The target is tRNA (guanine-N(7)-)-methyltransferase from Microsporidia.

Target sequence: MVSKKSYRTKAHAGSFKKEGMERPLSPRHVDWSKYFRNTKKPDYLDLGCGYGKFLLRTADKCKKNILGIEIRNKVYEYTKRRIEKSGMENVGVMNTNGLLFLPNIFEKKSLEKIFILFPDPHFKKTKQKGRIVGKRTMGVFEYLLKDGGRLYISTDVKSLYDDMCGVIEESGFFEEKEKAKTAVTKELLENQEKKALFEATYLGTDKSTRAGVKNGMVYASVYVVKKK

Starting minibinder: MVEEVIIDFVRELLDSITDEMTRHDKYVTASRAAQALGLYFPNDPEMQKLAKAYLQGVITKKVKQADIDFLRKMLKKAE

All structures and outcomes below are computational predictions, untested by experiment.

## Step 1: Val28Phe+Ala36Trp

In the binder's second helix, Val28 rests against target Pro103 and Tyr143, and Ala36 against target Leu25. Val28Phe+Ala36Trp ranks far worse than the starting design. No reliable bound arrangement emerges. The aromatic rings may be too bulky for these close contacts, though either replacement could be responsible.

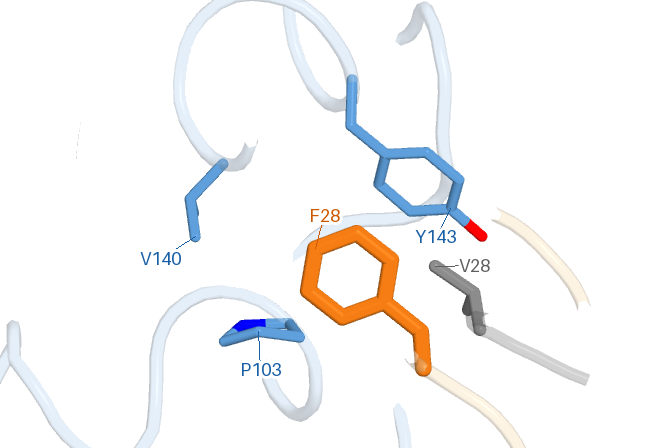
Val28Phe beside target Pro103, Val140 and Tyr143, with the old side chain gray, the new one orange and target residues blue. The close-ups each come from a single predicted structure, whose polar contacts are dashed; the text goes by what most predictions agree on, which may be fewer bonds.

## Step 2: Gln35Val

Gln35Val replaces a second-helix residue that hydrogen-bonds to target Asn104. Predicted affinity decreases sharply. Valine only grazes target Phe101 and Asn104, the binder shifts, and its Thr60 loses its packing against target Phe173. The site probably needs glutamine's reach and polar amide.

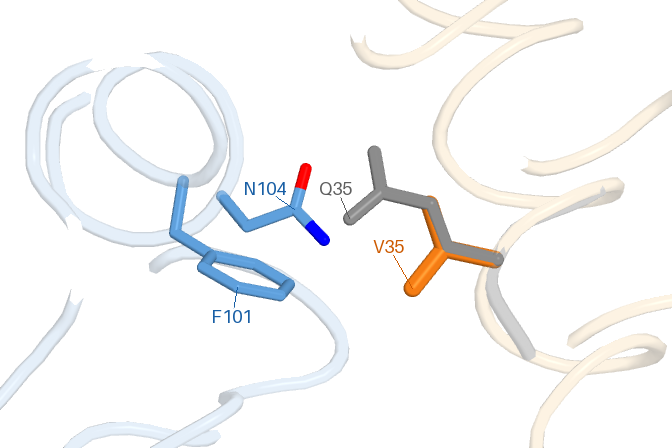
Gln35Val near target Phe101 and Asn104, with the old binder superimposed on the new pose.

## Step 3: Gln56Glu

Gln56, in the binder's third helix, lightly contacts target Leu100 and Arg136. Gln56Glu outperforms the starting design in silico and becomes the current lead. Glu56 makes a backbone hydrogen bond to target Arg136, and its negative charge may also complement the arginine.

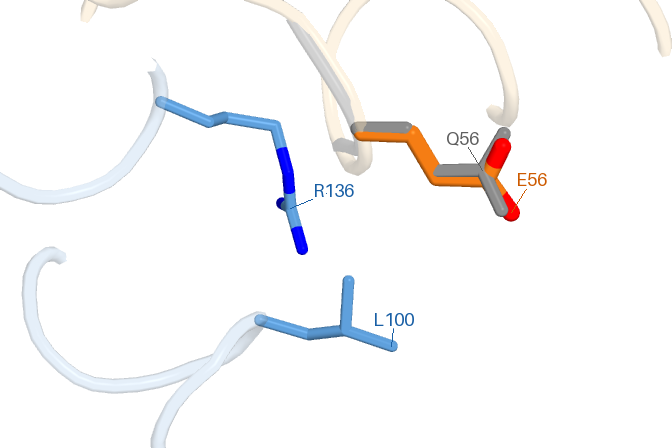
Gln56Glu near target Leu100 and Arg136, with the old binder superimposed on the new pose.

## Step 4: Val28Ala

Val28Ala shortens a second-helix side chain that lies against target Tyr143 in the current lead. The modelled interaction gets much weaker, and the binder cannot be placed with confidence. Alanine probably leaves a hydrophobic contact underfilled. Together with step 1, this suggests a preference for intermediate size.

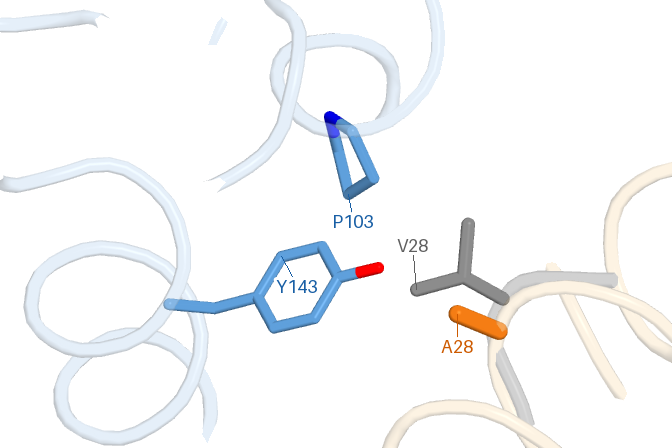
Val28Ala near target Pro103 and Tyr143, with the variant superimposed on the earlier pose.

## Step 5: Val2Thr+Tyr40Leu

Val2, in the binder's N-terminal loop, brushes target Lys10, while Tyr40 in its second helix has no persistent target contact. With Val2Thr+Tyr40Leu, predicted affinity increases, and both replacements are carried forward. Neither new residue engages the target steadily, but binder Met1 now settles against target Leu25 and His29. The benefit may be indirect and cannot be assigned to either replacement.

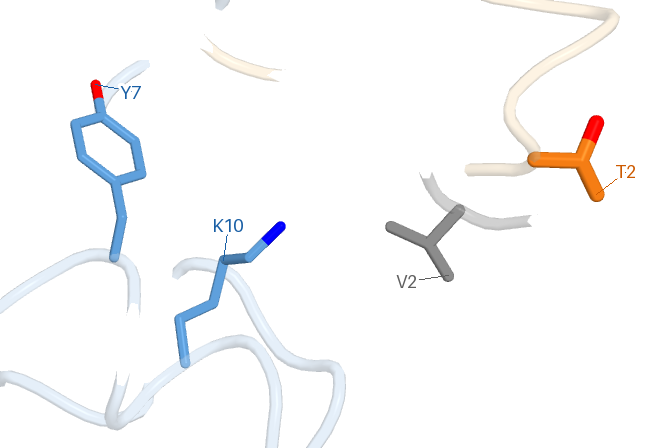
Val2Thr with target Tyr7 and Lys10.

## Step 6: Phe9Ser+Thr60Met

Phe9, in the binder's first helix, covers target Leu25, Ser26, Arg28 and His29, while binder loop residue Thr60 skims target Gly139 and Phe173. Phe9Ser+Thr60Met ranks far worse than the current lead. Ser9 hydrogen-bonds to target Arg28 and Met60 leans on target Phe173, but binder Ala36 loses its contact with target Leu25. Losing the broad aromatic surface plausibly outweighs the new contacts, although the two effects are not separated.

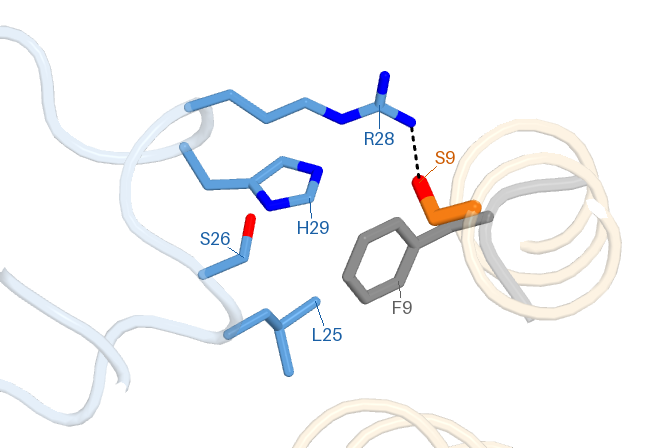
Phe9Ser with target Leu25, Ser26, Arg28 and His29.

## Step 7: Glu12Asp+Ala36Leu

Glu12, in the binder's first helix, forms a salt bridge with target Arg28, and binder Ala36 meets target Leu25. Glu12Asp+Ala36Leu underperforms in silico by a wide margin, yielding no dependable pose. Aspartate may be too short for the bridge, leucine may crowd its surroundings, or both.

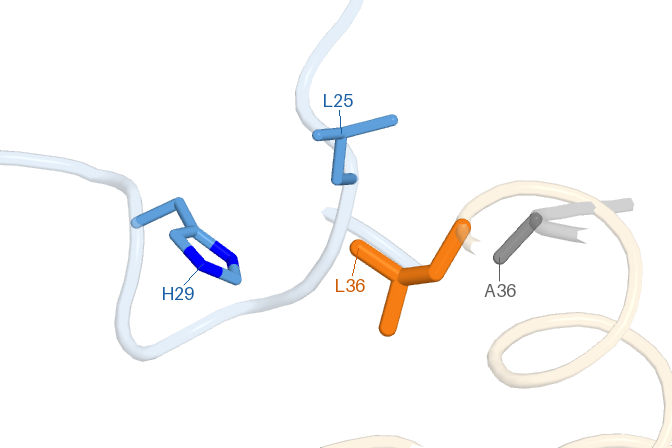
Ala36Leu with target Leu25 and His29.

## Step 8: Met1Val

Met1Val alters the binder's first residue, which lies against target Phe16, Leu25 and His29. Predicted affinity is essentially unchanged, and the current lead keeps methionine. Valine only just reaches target Leu25, which also loses its packing with binder Ala36 and Leu39. New contacts may compensate: binder Leu39 meets target Phe16, binder Phe41 meets target Arg8, and binder Ala78 makes a backbone hydrogen bond to target Lys5.

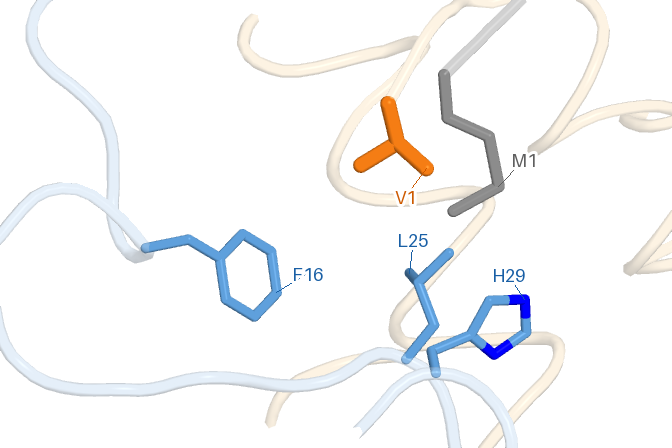
Met1Val with target Phe16, Leu25 and His29.

## Step 9: Phe9Leu+Ala36Leu

Phe9Leu+Ala36Leu changes two binder residues that share target Leu25, with Phe9 also covering target Ser26, Arg28 and His29. The modelled interaction becomes far weaker. Leu36 still contacts target Leu25, whereas Leu9 makes only glancing contact with target Arg28 and His29. Leucine seems a poor substitute for the flat ring, though a cost at position 36 remains possible.

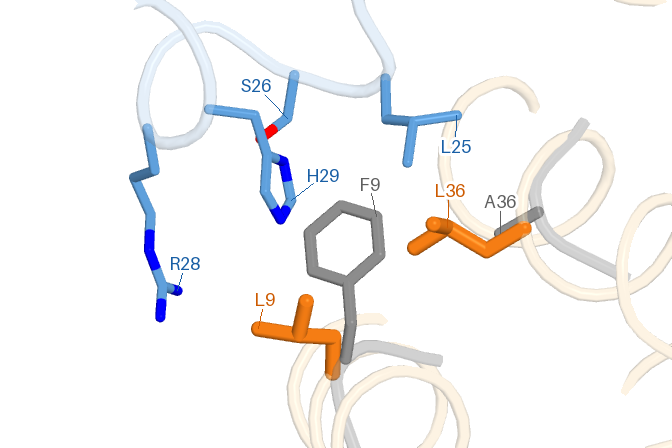
Phe9Leu+Ala36Leu with target Leu25, Ser26, Arg28 and His29.

## Step 10: Ile59Tyr

Binder loop residue Ile59 nestles against Gly139, Val140 and Tyr143 on a target helix. Ile59Tyr ranks worse than the current lead. Tyrosine contacts target Pro103 and Val140, while packing is lost between binder Phe9 and target Leu25, and between binder Val58 and target Arg136. The larger ring probably fits this helical surface less well and disturbs other contacts.

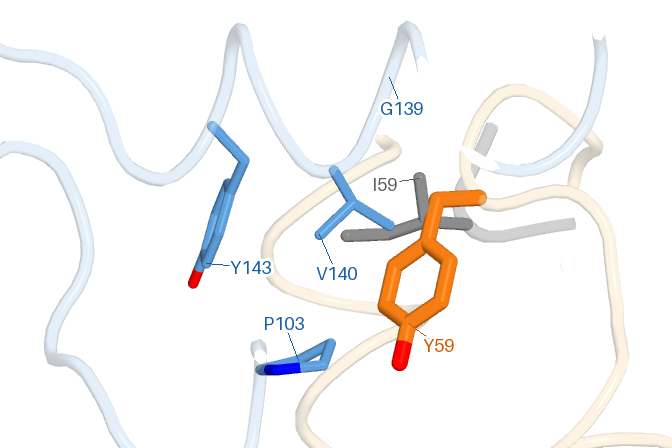
Ile59Tyr with target Pro103, Gly139, Val140 and Tyr143.

## Step 11: His24Leu+Thr60Val

His24, in the binder's second helix, rests on target Tyr143, and binder Thr60 skims target Gly139 and Phe173. Predicted affinity decreases with His24Leu+Thr60Val. Leu24 retains the tyrosine contact and Val60 grazes target Gly139, but binder Ile59 comes away from target Tyr143, as does binder Phe9 from target Leu25. Either nonpolar replacement might subtly alter how the binder sits.

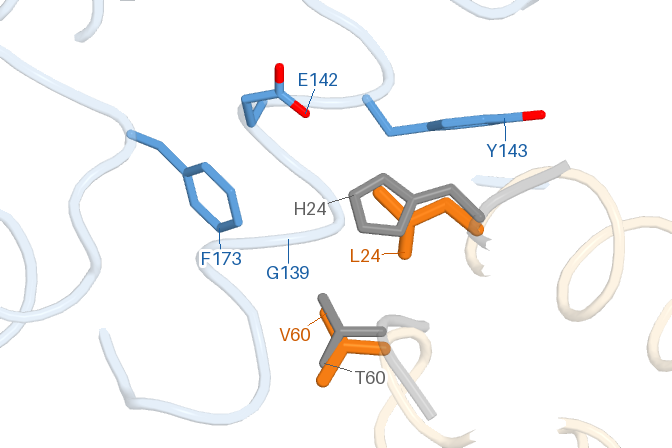
His24Leu+Thr60Val with target Gly139, Glu142, Tyr143 and Phe173.

## Step 12: Arg32Ile+Asn43Tyr

Arg32, in the binder's second helix, lies along target Ser26 and Pro27 and hydrogen-bonds to the backbone of target Pro103. Binder loop residue Asn43 has no lasting target contact. Arg32Ile+Asn43Tyr ranks far worse, and its placement on the target is uncertain. Losing arginine's reach and hydrogen bond is the likelier cause, but Asn43Tyr may contribute.

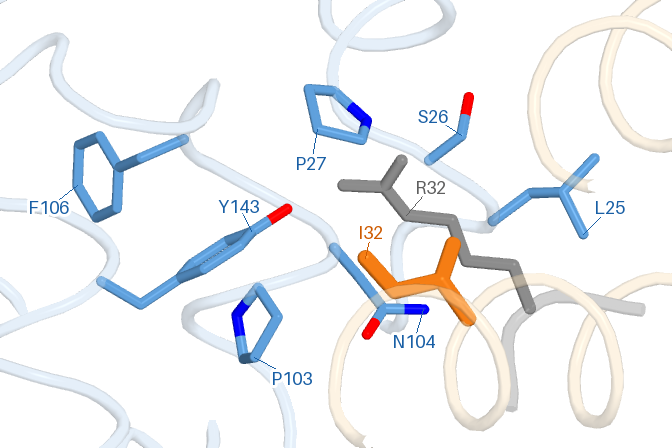
Arg32Ile amid target residues including Ser26, Pro27, Pro103 and Asn104.

## Step 13: His24Lys+Val58Asp

Binder His24 contacts target Tyr143, and binder loop residue Val58 leans on target Arg136. With His24Lys+Val58Asp the modelled interaction gets stronger, and this variant becomes the current lead. Lys24 lies against target Gly139 and Tyr143 and forms a salt bridge with target Glu142. Asp58 scarcely contacts target Arg136, and binder Glu56 loses its backbone hydrogen bond to that arginine. Better charge complementarity at either site could explain the gain.

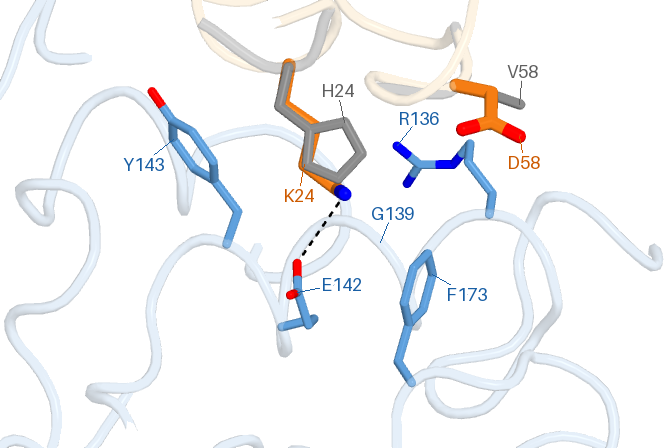
His24Lys+Val58Asp with target Arg136, Gly139, Glu142, Tyr143 and Phe173.

## Step 14: Lys24Ala

Lys24Ala trims the binder side chain that pairs with target Glu142 and contacts target Gly139 and Tyr143. The variant ranks about level with the current lead, which retains lysine. Ala24 keeps only the tyrosine contact. The salt bridge therefore seems dispensable, and the preceding gain may owe more to Val58Asp or to removing histidine.

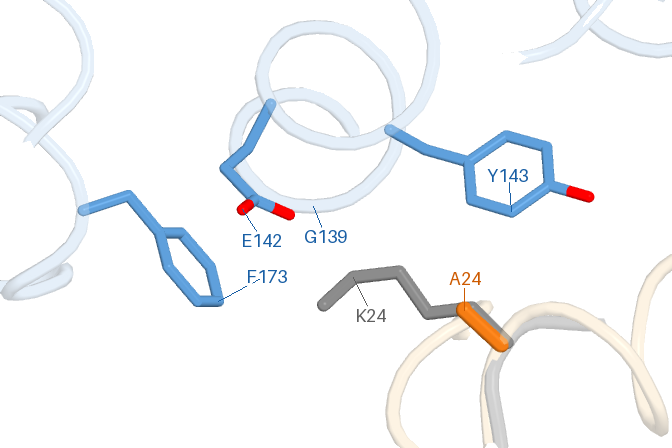
Lys24Ala with target Gly139, Glu142, Tyr143 and Phe173.

## Step 15: Phe9Ile+Arg32Phe

Binder Phe9 covers target Leu25, Ser26, Arg28 and His29, while binder Arg32 contacts target Ser26, Pro27 and the Pro103 backbone. Phe9Ile+Arg32Phe underperforms the current lead in silico. Ile9 merely brushes target Leu25 and His29. Phe32 spreads over target Ser26, Pro27, Pro103 and Asn104 but lacks arginine's hydrogen bond. Either the thinner packing at position 9 or the missing bond could account for the decline.

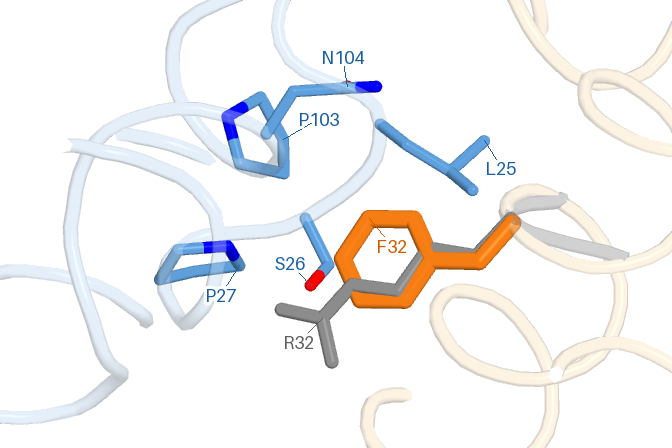
Arg32Phe near target Ser26, Pro27, Pro103 and Asn104, with the old binder superimposed on the new pose.

## Final design and target preferences

The best design is the lead from step 13, carrying Val2Thr+His24Lys+Tyr40Leu+Gln56Glu+Val58Asp. It ranks far better than the starting design, and its interface is predicted with confidence.

Final sequence: MTEEVIIDFVRELLDSITDEMTRKDKYVTASRAAQALGLLFPNDPEMQKLAKAYLEGDITKKVKQADIDFLRKMLKKAE

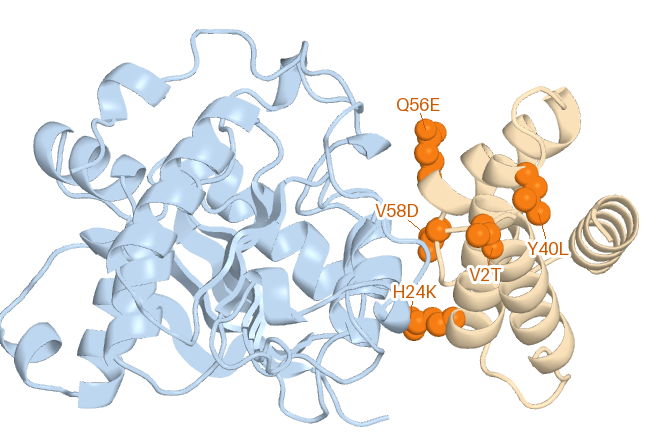
The final complex, with the target pale blue, the binder pale orange and side chains that differ from the start as orange spheres.

Against the target segment from Leu25 to His29, the predictions favor an aromatic Phe9 on the binder, a small Ala36 and a Glu12 long enough to pair with target Arg28, supported by nonpolar Met1 and Leu39. Binder Arg32 links this segment to the target Pro103 backbone. The preferences at positions 9, 12, 32 and 36 are inferred only from paired replacements.

Single replacements give firmer support to medium-sized hydrophobic residues, binder Val28 and Ile59, near target Tyr143, and to polar Gln35. Acidic binder residues appear favored near target Arg136, with direct evidence for Glu56 and weaker evidence for Asp58. Binder Asp25 pairs with target Lys108, and binder Leu55 covers target Leu100 and Phe101, but neither is varied. In the binder loop, Gly57 makes a backbone hydrogen bond to target Arg136 and Thr60 meets target Phe173.

Binder position 1 tolerates valine and position 24 alanine. The predictions argue against alanine at 28, valine at 35 and tyrosine at 59 and, less certainly, against enlarging Val28 or Ala36, shortening Glu12, or giving up Phe9 or Arg32.